Replacements in a nanobody designed against an Arthrobacter helicase-associated domain

The target was a helicase-associated domain-containing protein from Arthrobacter, possibly a single domain of it.

Target sequence: MVDEATRTRARRADLSWKRHLEDLAAFHAHYGRTPSSIRPVNAGEERLARWWHRQLVAAGRQLLTAEQACLLDNLFSPNAMDDLAAC

Starting nanobody, numbered sequentially along the chain: QVQLVESGGGLVQAGGSLRLSCAASGSIFIILAAGWYRQAPGKERELVAAISLTGRINYADSVKGRFTISRDNAKNTVYLQMNSLKPEDTAVYYCNFAVIVEDGVGDRIGDYWGKGTPVTVSS

This is the structural model for those sequences.
Amino acid sequence: MVDEATRTRARRADLSWKRHLEDLAAFHAHYGRTPSSIRPVNAGEERLARWWHRQLVAAGRQLLTAEQACLLDNLFSPNAMDDLAAC
Amino acid sequence: QVQLVESGGGLVQAGGSLRLSCAASGSIFIILAAGWYRQAPGKERELVAAISLTGRINYADSVKGRFTISRDNAKNTVYLQMNSLKPEDTAVYYCNFAVIVEDGVGDRIGDYWGKGTPVTVSS
């Protein structure tokens, strides 16, 4: 049985994940690249890069939710992802 | 710079099987998505199968149940297992990768195509 505090944390985590995805999309739209920790333009890029790389690891280990996997797949893929179903 | 090399094509009798491979070389961090496309003479290129970073897969209706796409991230390679081949599968098959490339200044997204591998299915 899951209590209210646990449900609240789950909702906050989901909103945080989606906010990071929006930040990633905006970063890519602005810079034409993915964020990197090697030569970041600022600390914000460095933090986003660490989040992004964690998502890549999670994706390869099939640890993302179905919704997260779909949102991530639709973000960057030019040709092959255009042929995937919409979320 | 990234190069894609297809292999595994050739001539096969109807009902037979082939396994196509597409291997990427160069400074690839990860394959975001990959697909196999085919083009028969006089026809437009069409999707055969696509697979995403997260393992989501799409097949063309004409190949569902006969073809299987898979990926091996450690080898930067994507496969197409083609079973129960038909003469209408005859085409040049192309792989396409959307990848993140490590170039020393940052991670960039690239879109690369192989040169194609011919597949002929005789009746």

All structures and changes in binding described here were computed, and none was checked by experiment.

The first mutant combined Leu53 to Thr and Thr54 to Asn in CDR2 with Asp111 to Ile in CDR3. It was predicted to bind far more weakly than its parent, the starting nanobody. Leu53 had rested on the target's Ala59, and Thr54 had packed against the target's Ala69 and hydrogen bonded to its Asp73, while Asp111 was marginal. The mutant could not be placed reliably, but making this snug CDR2 turn more polar may have spoiled its fit.

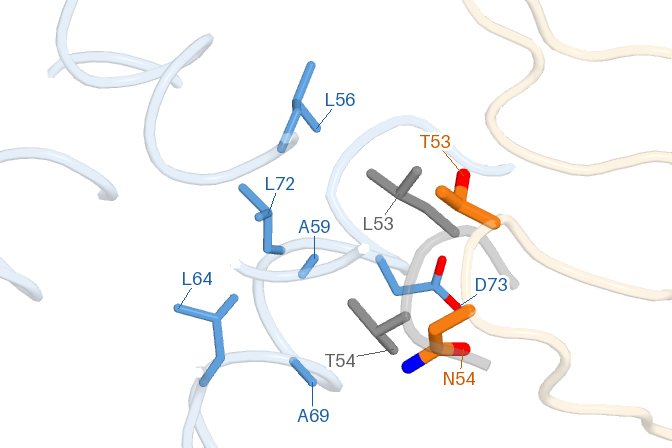
Thr54 to Asn and Leu53 to Thr near the target's Ala59, Ala69 and Asp73, with old side chains gray, new ones orange and target residues blue. In every panel, a dashed line is a polar contact in that particular model; only those that persist from model to model count as bonds in the text.

Next came Gly35 to Ile in CDR1, Asn58 to Gly in CDR2, and Asn96 to Ser and Ile109 to Val in CDR3. Predicted binding was essentially unchanged, and the parent stayed. Ile35 gained packing on the target's Pro78 and Met81, but Gly58 gave up a hydrogen bond to the backbone of its Asp83. The shorter Val109 held the target's His28 and Phe76 while losing Thr34. Gains and losses may have cancelled.

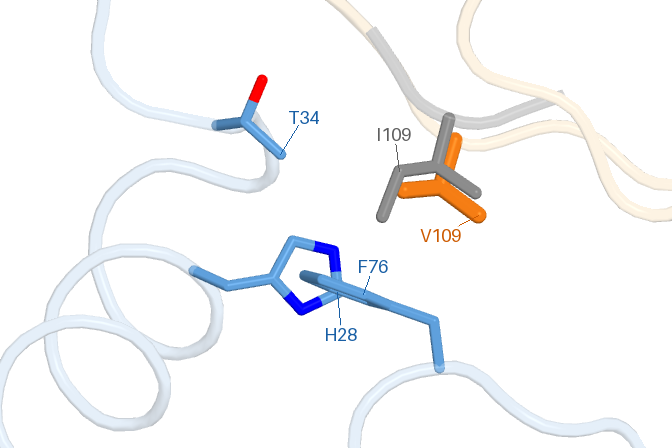
Ile109 to Val beside the target's His28, Thr34 and Phe76.

Ile30 to Leu in CDR1 was then paired with Gly104 to Gln, Arg108 to Leu and Ile109 to Pro in CDR3. These replacements were predicted to weaken binding, and were dropped. Ile30 had touched the target's Leu56, whereas positions 104 and 108 had contributed little. With no trustworthy pose to inspect, I would suspect the proline, which restricts the backbone and could hardly cover the target's His28, Thr34 and Phe76 as isoleucine had.

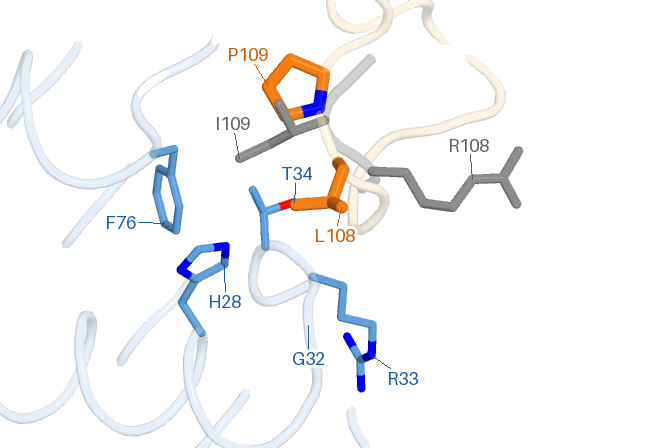
Ile109 to Pro and Arg108 to Leu near the target's His28, Arg33, Thr34 and Phe76.

The fourth mutant carried Phe29 to Tyr in CDR1, and Ala98 to Arg, Asp107 to Leu and Arg108 to Thr in CDR3. It was predicted to bind more tightly and became the parent. Where Phe29 had only packed, Tyr29 hydrogen bonded to the target's His53. Arg98 kept the contact with the target's Pro78 and reached the backbone of Phe76 and Ser77, whose carbonyls would suit a long hydrogen bond donor. Leu107 preserved the main-chain bonding to the target's Thr34 and added packing on Ser36, while Thr108 remained peripheral. Any of the new contacts could have helped.

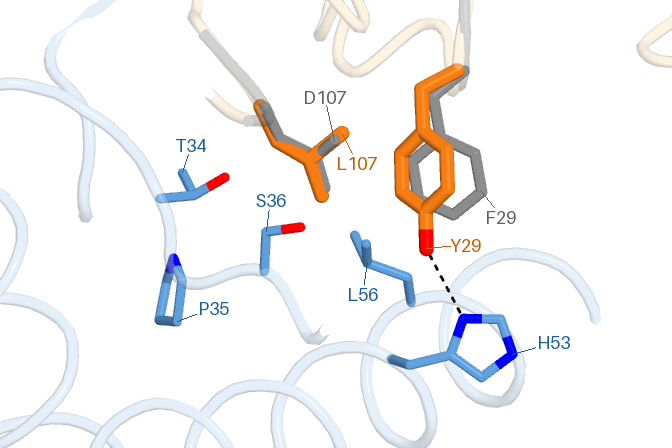
Asp107 to Leu and Phe29 to Tyr with the target's Thr34, Ser36, His53 and Leu56.

On that parent, Ala33 to Gln in CDR1, Ile57 to Leu in CDR2, and Asp103 to Thr and Leu107 to Ile in CDR3 gave what was expected to be a much weaker binder. Gln33 traded the target's Met81 for a hydrogen bond to Ser77, and positions 57 and 103 stayed largely out of contact. More tellingly, Ile107 lost the main-chain bonding to the target's Thr34, and the binder's Ile109 slipped off that residue too. Branching next to the backbone may have disturbed the pairing. The parent was kept.

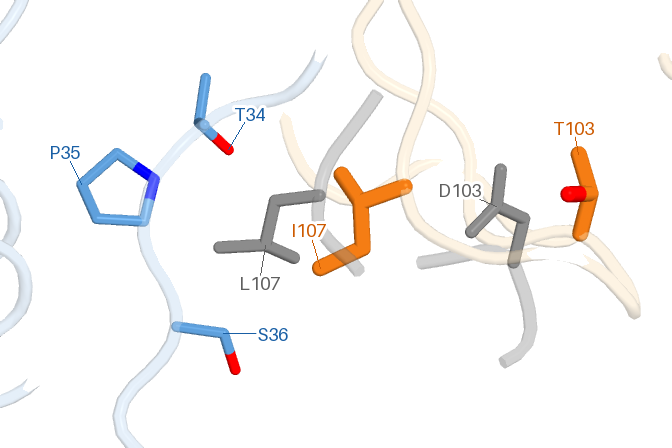
Leu107 to Ile and Asp103 to Thr, shown with the target's Thr34, Pro35 and Ser36.

The following mutant had Leu53 to Lys, Arg56 to Phe, Arg98 to Gln and Leu107 to Ile. It scored far below the parent and gave no dependable model of the complex. Phenylalanine could not replace Arg56's salt bridge to the target's Asp73, and lysine brought a charge where leucine had lain on the target's Ala59. The backbone hydrogen bonds made by positions 98 and 107 were also at risk, so no single cause stood out.

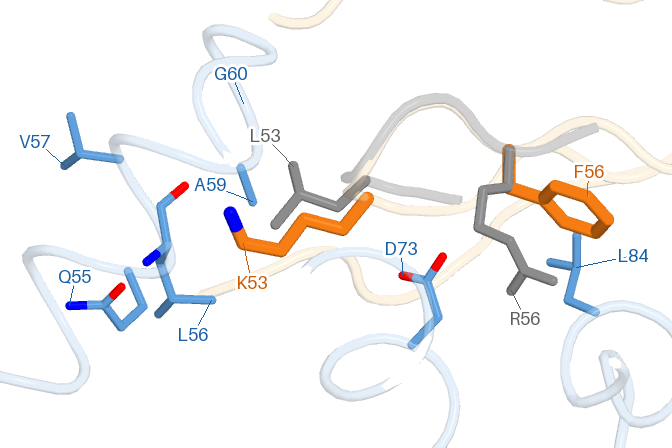
Arg56 to Phe and Leu53 to Lys, overlaid on the parent's pose near the target's Leu56, Ala59 and Asp73.

Tyr29 to Ile, Ala50 to Ser, Arg98 to Lys and Leu107 to Val were tried together, and were predicted to diminish binding sharply. No convincing pose emerged. Isoleucine could not make Tyr29's hydrogen bond to the target's His53, serine put a hydroxyl where CDR2 had packed on the target's Met81, and lysine offered fewer donors than arginine. Valine again introduced early branching at 107. The parent stood.

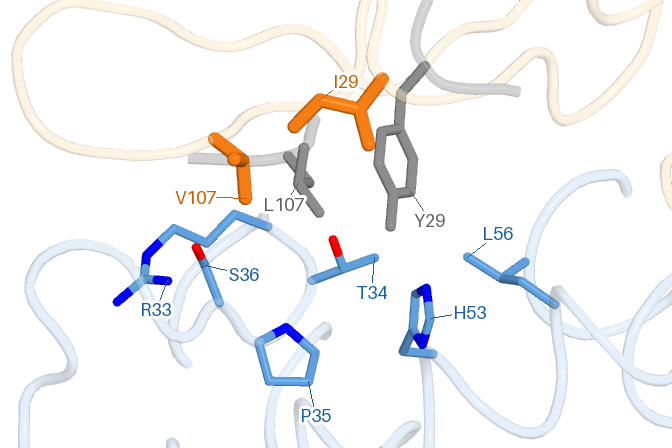
Leu107 to Val and Tyr29 to Ile near the target's Thr34, Ser36, His53 and Leu56.

Another mutant combined Ile30 to Glu with Leu53 to Phe, Ile100 to Phe and Leu107 to Phe. It was expected to be a weaker binder and was set aside. The rings at 53 and 100 both spread further over the target, Phe53 reaching its Trp52 and Leu56, and Phe100 its Thr34 and Phe76. Phe107 kept the backbone pairing but lost the target's Ser36. Meanwhile Glu30 scarcely met the target's nonpolar Leu56, and Tyr29 lost its hydrogen bond. The added aromatic surface apparently did not make up for these losses.

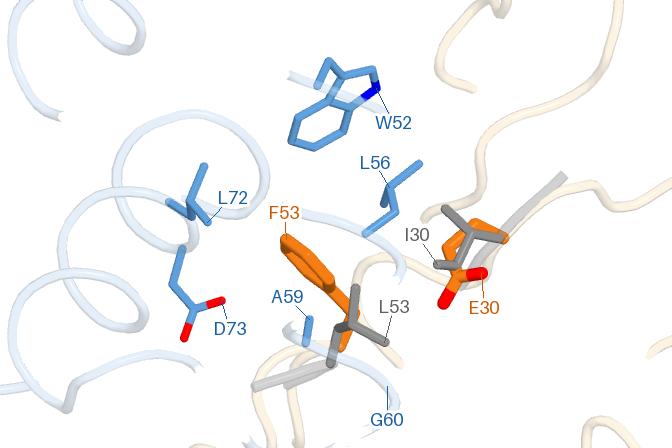
Leu53 to Phe and Ile30 to Glu beside the target's Trp52, Leu56 and Ala59.

Three adjacent CDR2 replacements followed: Leu53 to Asp, Thr54 to Phe and Gly55 to Lys. The prediction was for much weaker binding, leaving the parent in place. Phe54 lay broadly across the target's helices, including Trp52, Leu56 and Leu72, and Lys55 reached its Gln62. But the threonine's hydrogen bond to the target's Asp73 was gone, as was Tyr29's to His53, and Asp53 only grazed the surface leucine had packed on. Specific hydrogen bonds seemed to count for more than bulk.

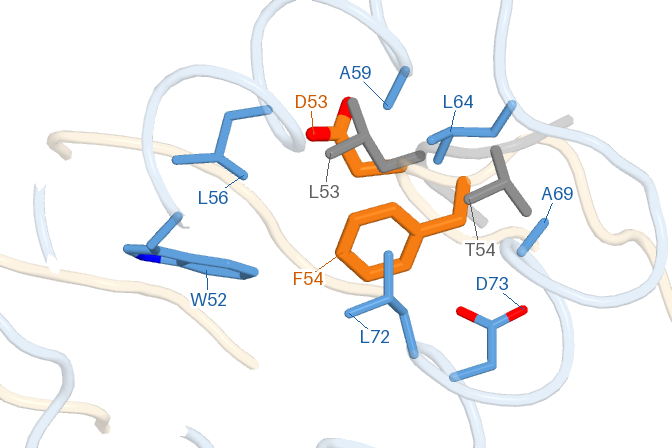
Thr54 to Phe and Leu53 to Asp with the target's Trp52, Leu56, Ala59, Leu72 and Asp73.

Val105 to Gly, alone in CDR3, made no appreciable difference to predicted binding and was not adopted. The valine had only brushed the target's Arg33, and glycine made no lasting contact, so there was presumably little to lose.

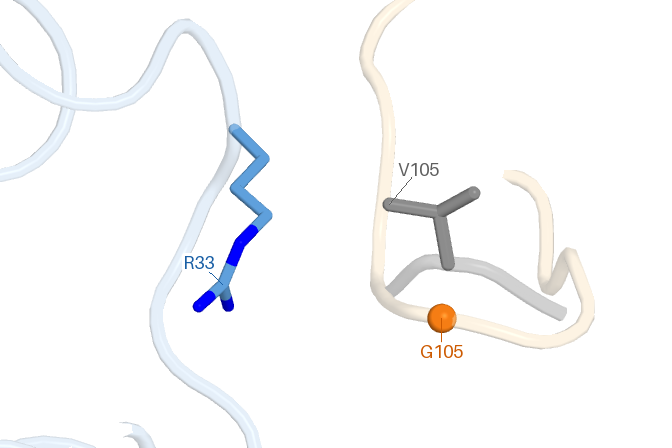
Val105 to Gly near the target's Arg33.

The next set was Ala33 to Glu, Ile57 to Leu and Asn58 to Lys. It was predicted to strengthen binding and was carried forward as the parent. The nanobody shifted on the target. Glu33 left the target's Met81 to lie along Ser77, Asn79 and Ala80, hydrogen bonding to the backbone of the latter two, as a carboxylate can with exposed loop or helix-end amides. Lys58 packed on the target's Ala80 in place of Asp83, and the binder's Leu32 gained a backbone bond to Ser77. Leu57 stayed marginal. Glu33 looked the likeliest contributor, though it was not tested alone.

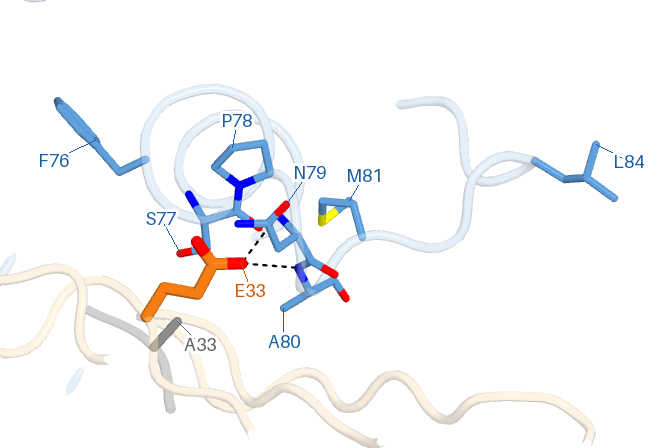
Ala33 to Glu beside the target's Ser77, Asn79, Ala80 and Met81.

Glu33 to Gln, Thr54 to Val and Leu107 to Ile then produced a mutant that scored far below this new parent, with no reliable pose. Each replacement roughly preserved size, yet glutamine removed the charge facing the target's backbone at Asn79 and Ala80, and valine removed the hydroxyl that bonded to its Asp73. Isoleucine at 107 had already accompanied large predicted losses. Similar shape was evidently not enough, and the set was discarded.

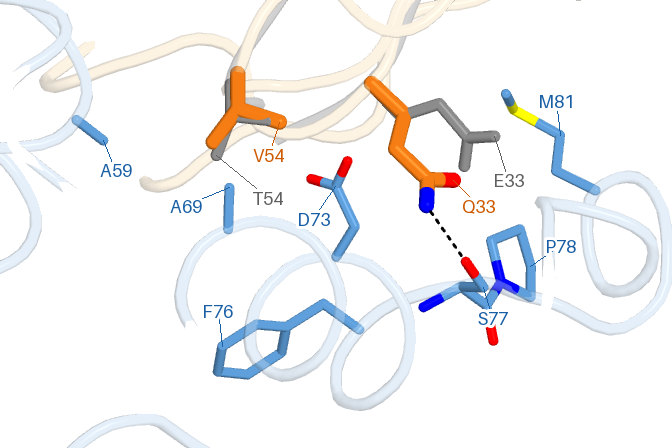
Glu33 to Gln and Thr54 to Val near the target's Ala69, Asp73, Ser77 and Met81.

A further mutant contained Tyr29 to Thr, Ser52 to Asp, Gly106 to Asn and Leu107 to Met. It was predicted to bind far more weakly and was not kept. Its placement was uncertain, but Ser52 had hydrogen bonded to the target's Asp73, and an aspartate there would probably repel it. Threonine was also likely too short to reach the target's His53 as Tyr29 had. What the two CDR3 replacements did near the target's Ser36 could not be told.

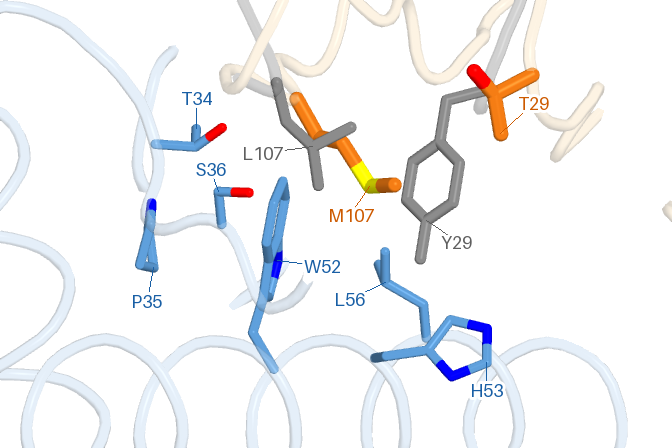
Leu107 to Met and Tyr29 to Thr near the target's Thr34, Ser36, His53 and Leu56.

Ile30 to Ala, made by itself, was predicted to boost binding, and this mutant became the parent. Alanine still packed on the target's Leu56, and the nearby Glu33 gained a further hydrogen bond to the target's Asn79. A methyl group thus sufficed for the contact, and removing bulk may have let CDR1 settle more closely.

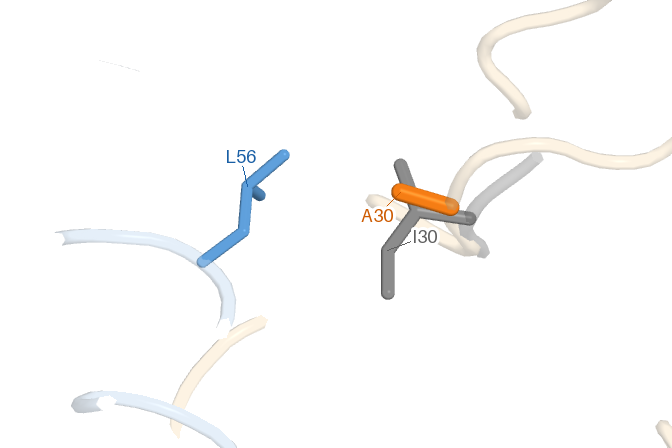
Ile30 to Ala against the target's Leu56.

Glu33 to Ser, Arg56 to Ser and Lys58 to Asn came next, and were predicted to weaken binding greatly. The nanobody adopted a different pose. Ser33 bonded to the target's Asp73 instead of lying along Ser77 to Ala80, Ser56 lost the arginine's packing on the target's Met81, and Asn58 returned to the target's Asp83. These long, charged side chains may together have been holding the orientation of the parent, which was retained.

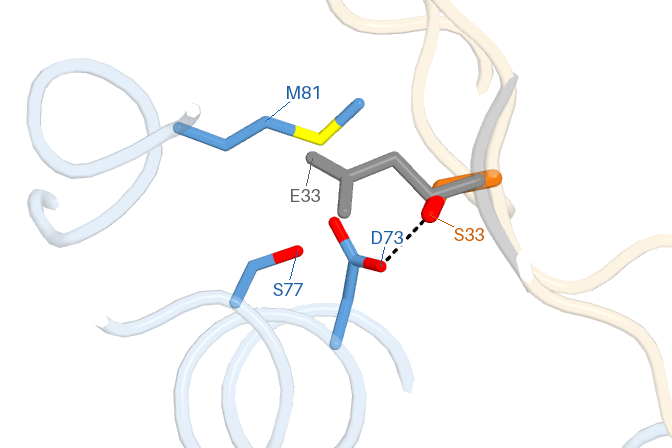
Glu33 to Ser with the target's Asp73, Ser77 and Met81, the parent overlaid on the new pose.

The combination of Glu33 to Met, Ser52 to Asn, Thr54 to Gln and Leu107 to Phe was expected to give a far weaker binder, and the parent again stayed. There was no credible pose. Methionine could not reproduce the glutamate's hydrogen bonds, and the amides at 52 and 54, although polar, were probably too long to meet the target's Asp73 as the small hydroxyl residues had.

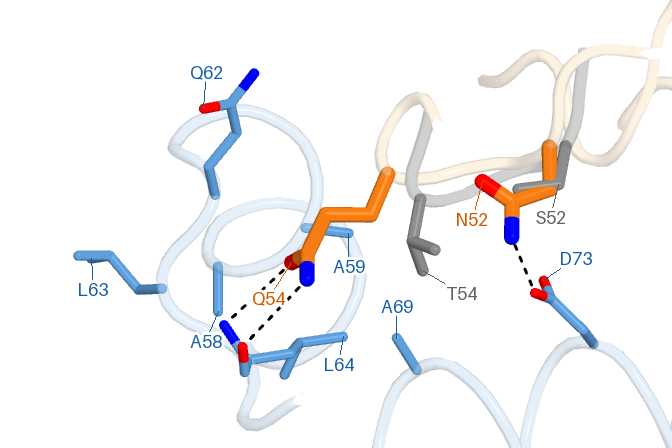
Thr54 to Gln and Ser52 to Asn near the target's Ala59, Ala69 and Asp73.

Within CDR3, Glu102 to Asp, Gly104 to Pro, Val105 to Gly and Thr108 to Arg were made together, the last restoring the starting residue. The mutant was predicted to bind more tightly and replaced the parent. The contacts at these positions did not explain why: Asp102 and Pro104 stayed clear of the target, and Gly105 and Arg108 only skimmed its loop around Arg33. A proline followed by glycine may have favored a useful turn, but that is conjecture.

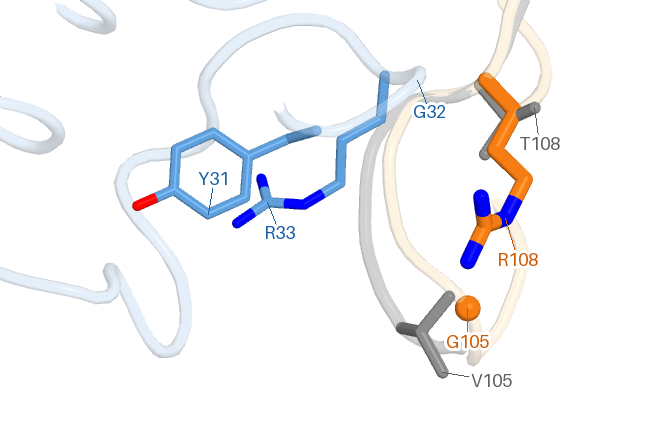
Thr108 to Arg and Val105 to Gly near the target's Gly32 and Arg33.

That mutant was the best of the run, predicted to bind far more tightly than the starting nanobody, with a confidently modelled interface.

Final sequence: QVQLVESGGGLVQAGGSLRLSCAASGSIYAILEAGWYRQAPGKERELVAAISLTGRLKYADSVKGRFTISRDNAKNTVYLQMNSLKPEDTAVYYCNFRVIVDDPGGLRIGDYWGKGTPVTVSS

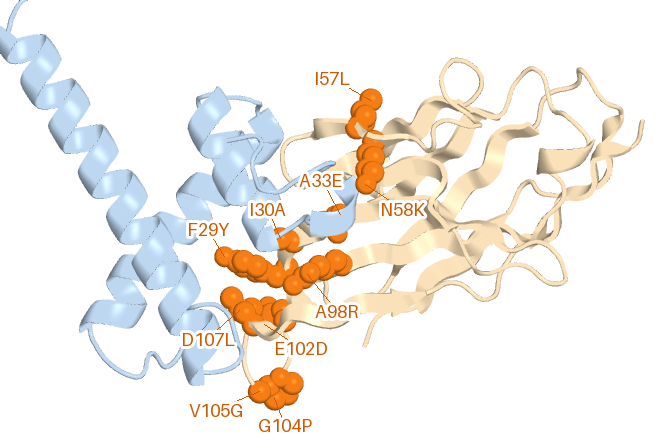
The final complex, with the target pale blue, the nanobody pale orange and side chains that differ from the start as orange spheres.

For this target, the predictions favored well-placed hydrogen bonds surrounded by modest nonpolar packing. The target's Asp73 was best served by small hydroxyl residues at binder positions 52 and 54, with Arg56 as a salt bridge partner. Its stretch from Ser77 to Asp82 suited Glu33, bonded to the backbone, and Lys58, which paired with Asp82 in the final model. The target's His53, Leu56 and Ala59 took Tyr29, a small Ala30 and an aliphatic Leu53. In CDR3, Leu107 paired main chains with the target's Thr34, while Ile100 covered its Trp52 and Ile109 its His28 and Phe76.

The predictions argued against losing the hydroxyls around the target's Asp73 or putting an acid beside it, against polar residues at binder position 53, against neutralizing Glu33, and against isoleucine or valine at 107. Extra aromatic bulk brought no predicted benefit. Most of these preferences were inferred from grouped replacements, and Ile30 to Ala was the only predicted gain traced to one residue.